# Side-chain replacements in a nanobody designed against LAMTOR5

The target is late endosomal/lysosomal adaptor and MAPK and MTOR activator 5 (LAMTOR5) from Parachela: MEAQLEKNIREVMNQPQVTGAMCIDRKGLCLTAKGNADSSAAGFLSEISKFANQIVSSDGDSPVVALEYSKSQILLKGGESVCTVIYKEKQQK

The starting binder is a nanobody: QVQLQESGGGLVQAGGSLRLSCAASGRISSIVASGWFRKAPGKEREFVAAIKRKNNKPYYADSVKGRFAFSRDNAKNTVYLQMNSLKPEDTAVYYCVALAYVGYYSGDPLFYLYWGQGTQVTVSS

Modelled complex:
Amino acid sequence: MEAQLEKNIREVMNQPQVTGAMCIDRKGLCLTAKGNADSSAAGFLSEISKFANQIVSSDGDSPVVALEYSKSQILLKGGESVCTVIYKEKQQK
Amino acid sequence: QVQLQESGGGLVQAGGSLRLSCAASGRISSIVASGWFRKAPGKEREFVAAIKRKNNKPYYADSVKGRFAFSRDNAKNTVYLQMNSLKPEDTAVYYCVALAYVGYYSGDPLFYLYWGQGTQVTVSS
Repeated sequence: MEAQLEKNIREVMNQPQVTGAMCIDRKGLCLTAKGNADSSAAGFLSEISKFANQIVSSDGDSPVVALEYSKSQILLKGGESVCTVIYKEKQQK
Repeated sequence: QVQLQESGGGLVQAGGSLRLSCAASGRISSIVASGWFRKAPGKEREFVAAIKRKNNKPYYADSVKGRFAFSRDNAKNTVYLQMNSLKPEDTAVYYCVALAYVGYYSGDPLFYLYWGQGTQVTVSS
């Protein structure tokens, strides 16, 4: 696991309302997970990232995808080699 | 902003067929793609099929290719999943999804993935 990957995850974990973070490779394998990130969902989240990239990857921009999953709001950003997943506390109603 | 309502689930014998429907309402102009995921007992949700808003060529998971057909009716803001040659392994709650453009997050384009409530499909042997 690259030291740069671990550094990026630590920086994400310091952001407000972030409760967990995870990195996923192109095959849907969880490379690292912190906090309440659920590594058993890595395959599912990888499929979402691929789905989104296929739709909106046409000018080199990497989309951010938000969704509700379990008790968290999740943000996904796909890169060339890894997908970064951020777990945030859900908004209360 | 986007609401999705599935229907058409039920009990069917192996080899049979069902057609699922998903009606979209709300800010439907923001939708850039629609699709289906499913959750079988003991498994996480998995991709089934999808189509881009501006494309008539759906794509499928390998496990359903050739058996399932995705279509849409733009006049009714509804997508369909025609499921043929059903197997017990297809038993799952099927969720309609829509990917909608929302704006930006830290300078990147931001999309939201909306889910329906799910519809149960049970395939008996």

The target site has a helical part, including F44, I48, F51, Q54 and I55, and a strand from V64 to E68, preceded by a loop carrying D61, S62 and P63. Numbering is sequential along each chain and follows no antibody scheme.

All structures and binding effects here are computed, not measured. Every replacement is in the binder, and each mutant is built on and compared with the current lead, initially the starting nanobody.

## L110P + L113P

Q: In CDR3, L110 rests on target V64, while L113 contacts target I48 and F51 and hydrogen-bonds to target A66, backbone to backbone. What is the predicted impact of L110P + L113P?

A: Predicted binding strength falls sharply, and no reliable complex emerges. Proline lacks a backbone NH and restricts the chain, so it probably disrupts the pairing of CDR3 with the target strand.

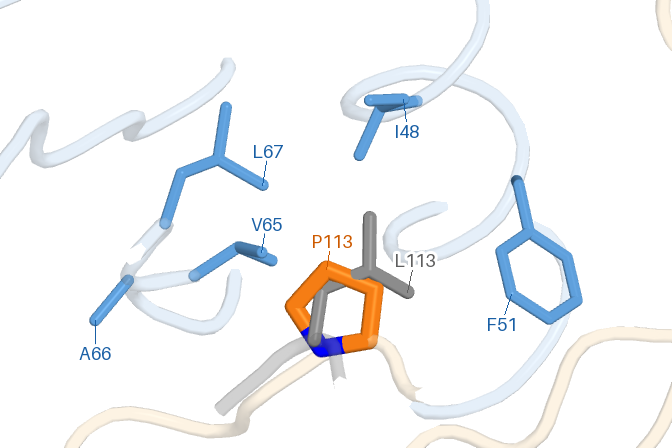
L113P near target I48, F51 and A66, with the old side chain gray, the new one orange and target residues blue. Dashes in these pictures mark polar contacts in a single prediction; the text follows the consensus of the predictions, so the two can differ.

## Y59N + L99I

Q: Y59 in CDR2 lies against target Q54, and L99 in CDR3 against target F51 and A52. Is Y59N + L99I a predicted upgrade?

A: No, it is a predicted downgrade. I99 keeps both contacts, but N59 only grazes target Q54, and binder F47 loses a hydrogen bond to target E47. The shorter reach at 59 may outweigh small gains elsewhere.

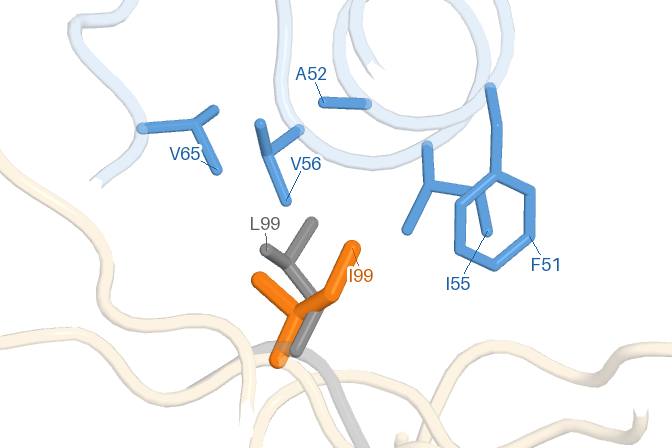
L99I beside target F51, A52 and I55.

## Y105N + Y112D

Q: In CDR3, Y105 contacts target V64 and L75. Y112 covers target A66, L67 and E68, hydrogen-bonding to the last. What is the expected effect of Y105N + Y112D?

A: It is expected to diminish binding. N105 makes no lasting contact, and D112 puts a negative charge near target E68. Lost packing and repulsion could both contribute.

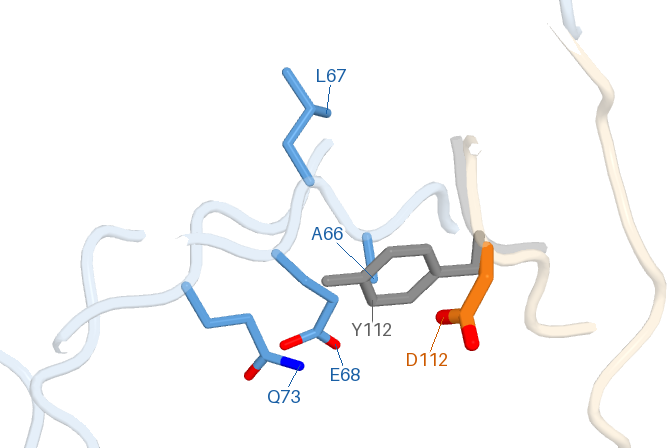
Y112D beside target A66, L67 and E68.

## L110H + L113F

Q: L110 touches target V64, and L113 touches target I48 and F51. How does L110H + L113F affect predicted binding?

A: Positively, in the model, and this mutant becomes the current lead. H110 stays on target V64. F113 keeps the leucine's contacts and backbone bond and adds target L67, although binder Y105 loses its packing. The ring may better fill the greasy space between helix and strand, but either replacement could be responsible.

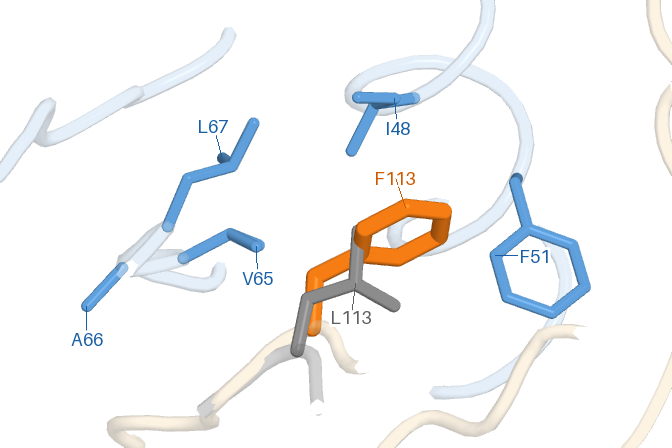
L113F among target I48, F51 and L67.

## Y59F + L99H

Q: Y59 now hydrogen-bonds to target Q54 as well as touching it, and L99 contacts target A52 and I55. What is the expected outcome of Y59F + L99H?

A: Probably much weaker binding, with no dependable pose predicted. F59 lacks the hydrogen-bonding hydroxyl, and H99 brings a polar ring to a nonpolar patch. Either could be costly.

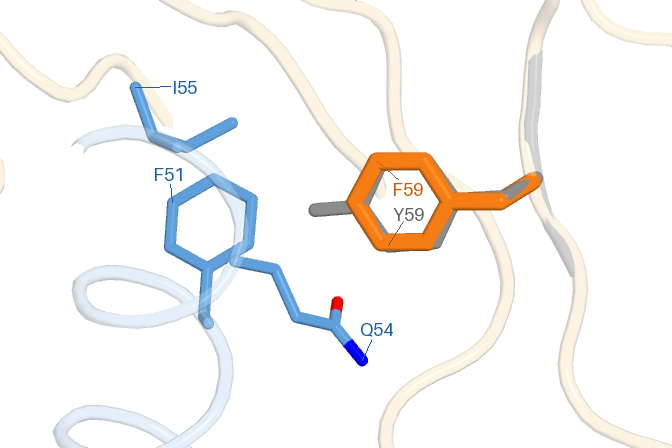
Y59F, laid onto the earlier design's pose, near target F51, Q54 and I55.

## Y59S + G107M

Q: Y59 bonds to target Q54, while G107 in CDR3 just brushes target D61. Identify the predicted impact of Y59S + G107M.

A: Predicted binding strength drops steeply. Neither new residue holds a contact, and binder E44 loses a hydrogen bond to the backbone of target F44. Serine is probably too short to stand in for tyrosine.

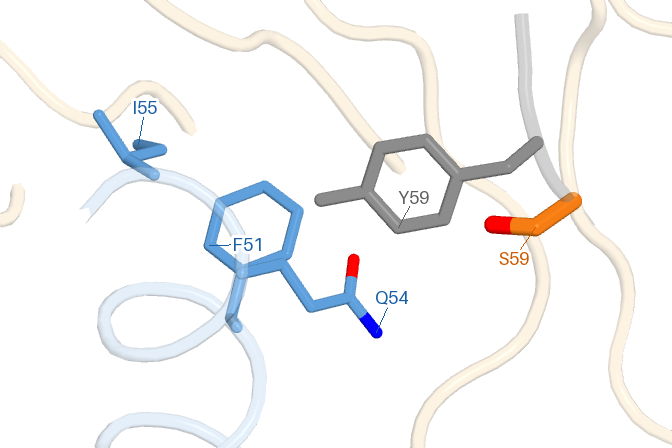
Y59S near target F51, Q54 and I55.

## A33R + Y112F

Q: A33 in CDR1 sits against target F51 and I55, and Y112 against target A66 and E68. Is A33R + Y112F a predicted upgrade?

A: No, it is a large predicted downgrade, with no credible docking. Y112F removes only a hydroxyl, so the likelier cause is a long, charged arginine meeting two hydrophobic side chains.

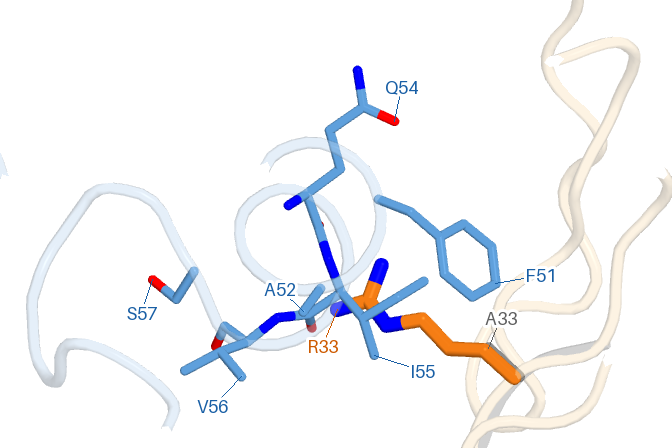
A33R, laid onto the earlier design's pose, near target F51 and I55.

## K52R + F113L

Q: K52 in CDR2 touches target I55 and hydrogen-bonds to the backbone of target Q54. F113 contacts target I48, F51 and L67. What effect is expected from K52R + F113L?

A: It is expected to diminish binding greatly. R52 reproduces the lysine's contacts, whereas L113 keeps its backbone bond but packs only against target I48. This points toward the lost ring, without excluding the arginine.

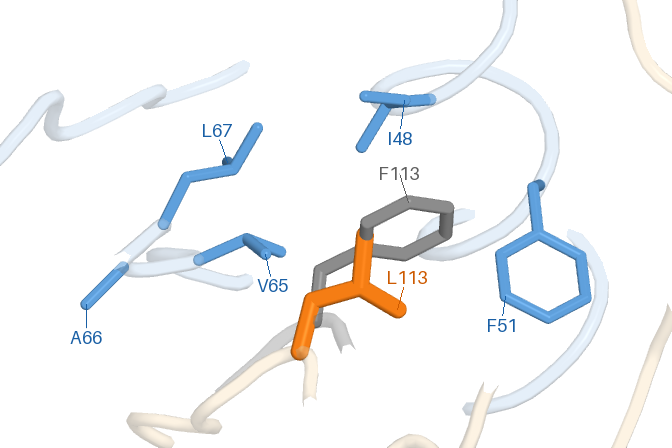
F113L among target I48, F51 and L67.

## Y112H + F113G

Q: Y112 lies over target A66 and E68, and F113 bridges the target's helix and strand. How does Y112H + F113G affect predicted binding?

A: Very negatively, in the model. H112 only skims the strand, and G113 retains just the backbone bond to target A66. That bond apparently cannot make up for the missing side-chain packing.

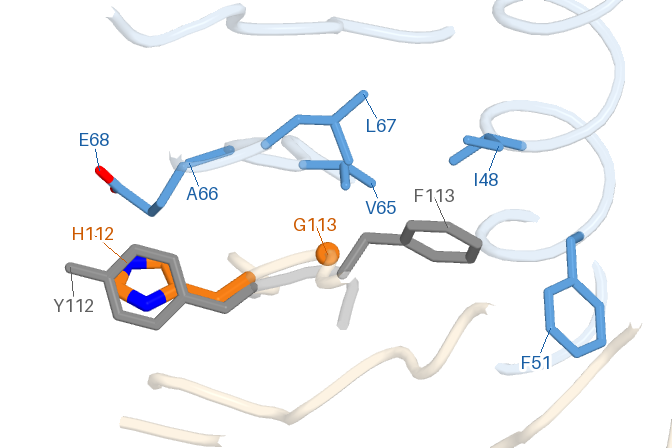
F113G + Y112H near target I48, F51, A66, L67 and E68.

## Y104E + F113P

Q: Y104 in CDR3 grazes target D61, and F113 both packs and pairs with the backbone of target A66. What is the expected outcome of Y104E + F113P?

A: Probably greatly diminished binding, as the model finds no convincing pose. Proline removes both the ring and the backbone NH, and E104 may be repelled by target D61.

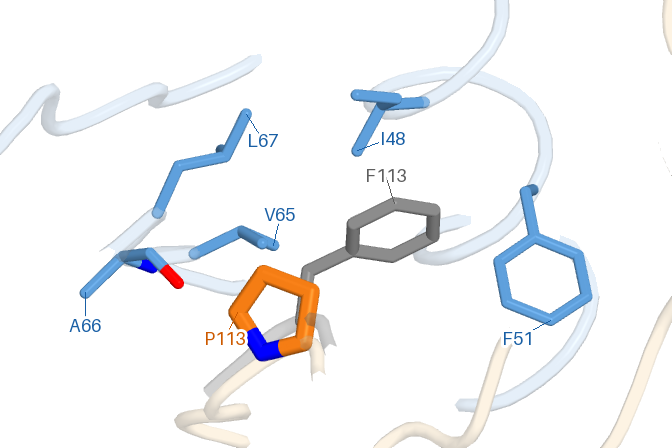
F113P, laid onto the earlier design's pose, near target I48, F51 and A66.

## Y59D + F113L

Q: Y59 bonds to target Q54, and F113 contacts target I48, F51 and L67. What is the predicted impact of Y59D + F113L?

A: Predicted binding strength decreases substantially. D59 hardly reaches target Q54, and L113 holds target I48 and L67 but misses F51. Replacing two rings with smaller groups plausibly loosens the fit.

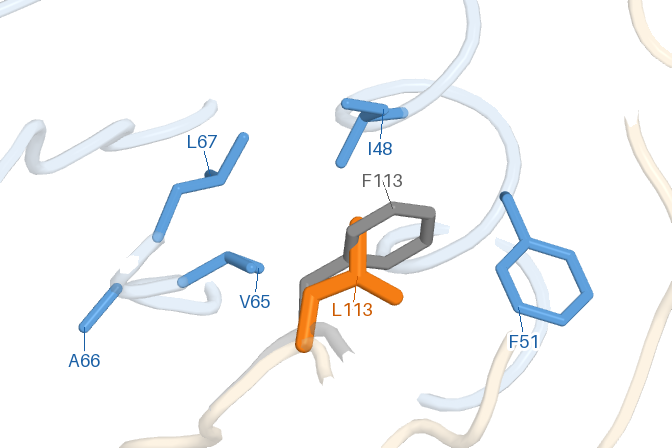
F113L with target I48, F51, V65 and L67.

## G107R + Y112A

Q: G107 is in faint contact with target D61, and Y112 rests on target A66 and E68. Is G107R + Y112A a predicted upgrade?

A: No, it is a predicted sideways move, and the current lead stays. R107 finds no stable partner, and A112 only brushes target A66. Unless the replacements offset each other, the ring at 112 seems to contribute little.

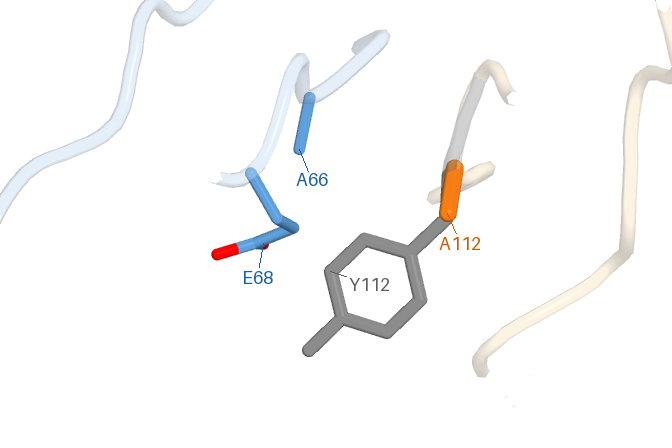
Y112A beside target A66 and E68.

## Y59K + L99P

Q: Y59 meets target Q54, and L99 meets target A52 and I55. In short, what is the expected effect of Y59K + L99P?

A: It is expected to weaken binding severely, and no trustworthy complex forms. Proline may distort the base of CDR3, while lysine gives up the flat ring at 59.

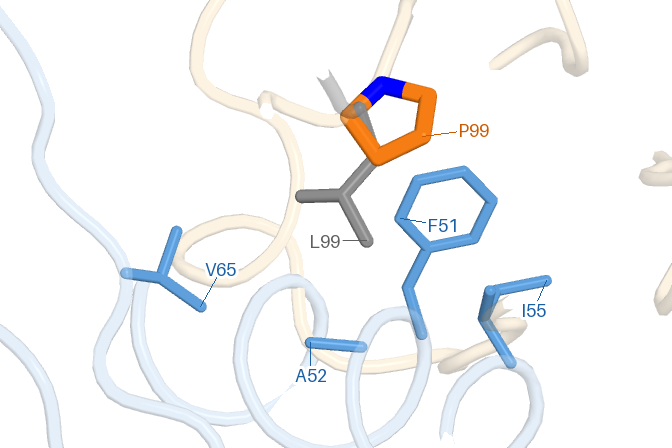
L99P, laid onto the earlier design's pose, near target F51, A52 and I55.

## A33G + K52I

Q: A33 contacts target F51 and I55. K52 touches target I55 and bonds to the backbone of target Q54. How does A33G + K52I affect predicted binding?

A: Favorably, in the model, making this the current lead. G33 keeps only slight contact, while I52 packs against target Q54 and I55. Binder residues 52 and 59 both lose their hydrogen bonds to target Q54. Binder E44 trades its hydrogen bonds for packing on target A41 and F44, near the like charge of target D38. Nonpolar contact may suit this helix better than those bonds, though neither replacement is tested alone.

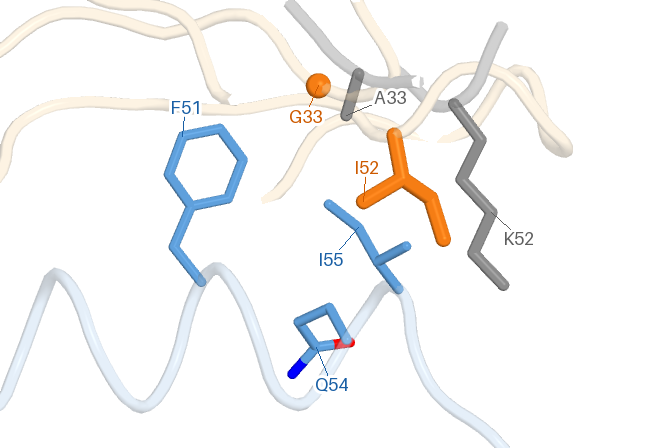
K52I + A33G beside target F51, Q54 and I55.

## G33L + F113I

Q: G33 scarcely touches target F51 and I55, and F113 now packs against target I48 and L67. What is the expected outcome of G33L + F113I?

A: Probably much poorer binding. Yet L33 packs against target F51 and I55, and I113 keeps the ring's partners while adding target V65. These contacts do not explain the drop.

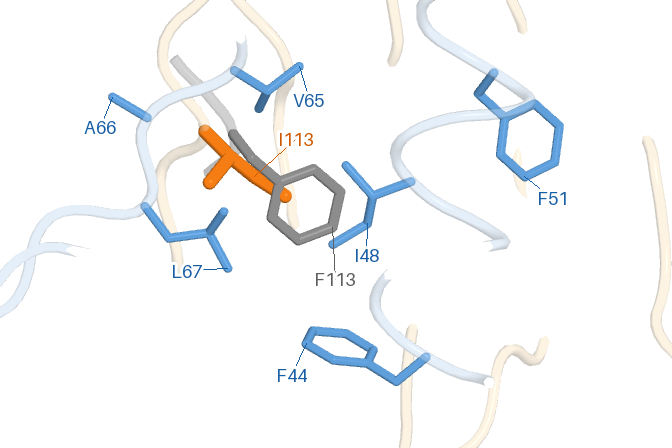
F113I among target I48, V65 and L67.

## G33L + D108S

Q: G33 only skims target F51 and I55. D108 in CDR3 touches target S62, hydrogen-bonds to its backbone and forms a salt bridge with target K77. Identify the predicted impact of G33L + D108S.

A: Predicted binding strength increases, and this mutant becomes the current lead. S108 keeps the hydrogen bond without the salt bridge. L33 packs against target F51 and I55, and binder F47, I52 and Y59 gain contact with target F51 as binder L99 loses it. This tighter hydrophobic cluster may explain the gain. Since G33L appears in the previous mutant too, F113I is the likelier cause of that drop, although D108S could matter here.

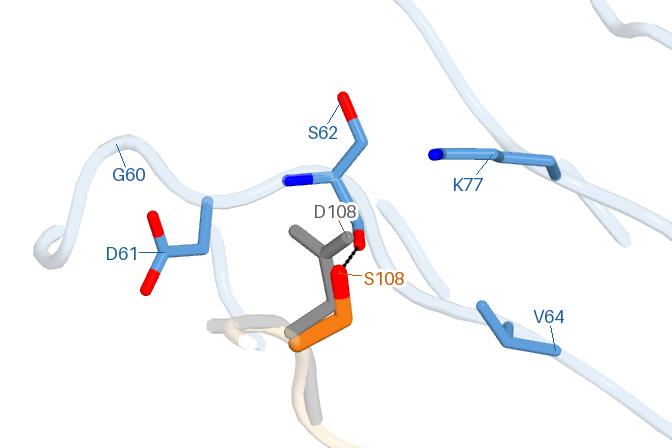
D108S near target D61, S62 and K77.

## P109L + F113Y

Q: P109 in CDR3 contacts target V56 and P63 and pairs with the backbone of target V64. F113 now touches target F44, I48 and L67. Is P109L + F113Y a predicted upgrade?

A: No, it is a steep predicted downgrade. L109 loses target P63. Y113 gains target V65 and a hydrogen bond to the backbone of target I48, but loses target F44 and L67. The hydroxyl may displace the ring, and the loop may miss proline's rigidity.

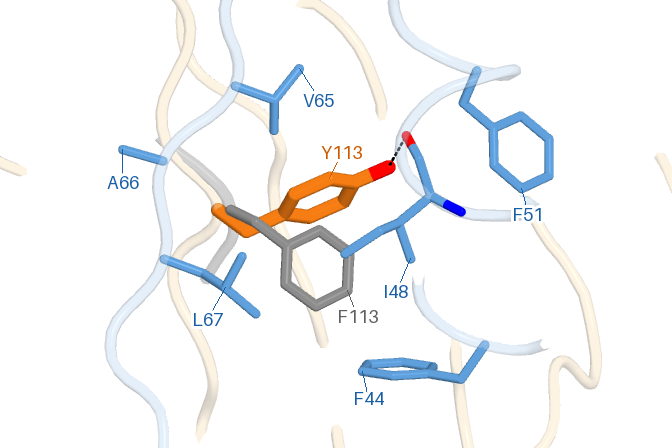
F113Y among target F44, I48, V65 and L67.

## Y59V + P109F

Q: Y59 now rests on target F51, and P109 on target V56 and P63. What is the expected effect of Y59V + P109F?

A: It is expected to reduce binding markedly. Both new residues keep these partners, and F109 adds a backbone bond to target A66, so the contacts offer no explanation. A less rigid CDR3 is one possibility.

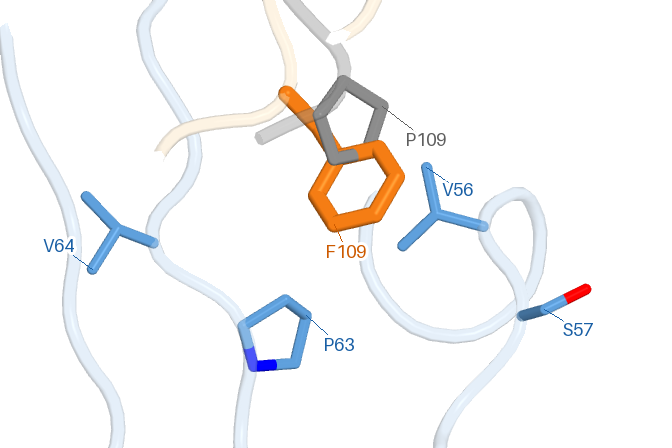
P109F near target V56, P63 and V64, with the old binder laid onto the new pose.

## The best design

The best design carries A33L + K52I + D108S + L110H + L113F. Its interface is modelled with confidence, and it is predicted to bind far better than the starting nanobody.

Its sequence is: QVQLQESGGGLVQAGGSLRLSCAASGRISSIVLSGWFRKAPGKEREFVAAIIRKNNKPYYADSVKGRFAFSRDNAKNTVYLQMNSLKPEDTAVYYCVALAYVGYYSGSPHFYFYWGQGTQVTVSS

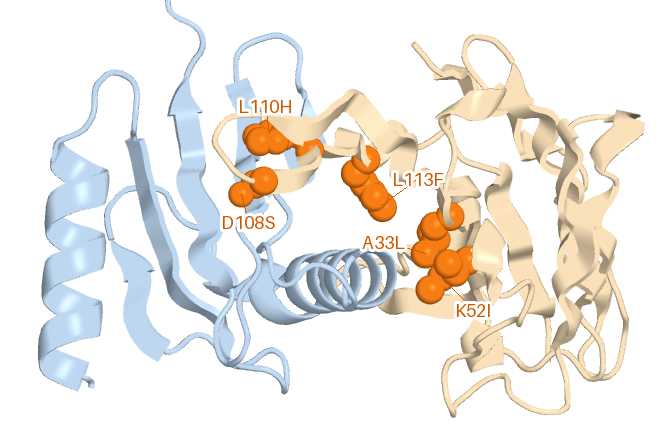
The whole final complex, with the target pale blue, the binder pale orange and side chains that differ from the start as orange spheres.

## What this target wants from a binder

Because the replacements come in pairs, preferences at single positions remain inferences.

The predictions favor a CDR3 that pairs with the target strand, through backbone bonds from binder P109, F111 and F113 to target V64 and A66. They favor rigid proline at 109, an unvaried phenylalanine at 111 against target I55, V56, P63 and V65, and phenylalanine at 113 against target F44, I48 and L67.

Over target F51 and I55, they favor a hydrophobic cluster of binder L33, I52 and Y59, with L99 nearby on target A52 and V65. Every mutant that replaces Y59 or L99 is predicted to bind worse. The binder's edge looks more forgiving: serine serves at 108 without a salt bridge, histidine fits at 110, and alanine appears tolerated at 112.

The predictions argue against proline at 99, 110 or 113, arginine at 33, acidic side chains facing target D61 or E68, and aliphatic or hydroxyl-bearing substitutes for F113. Overall, they favor close nonpolar packing around an intact backbone pairing.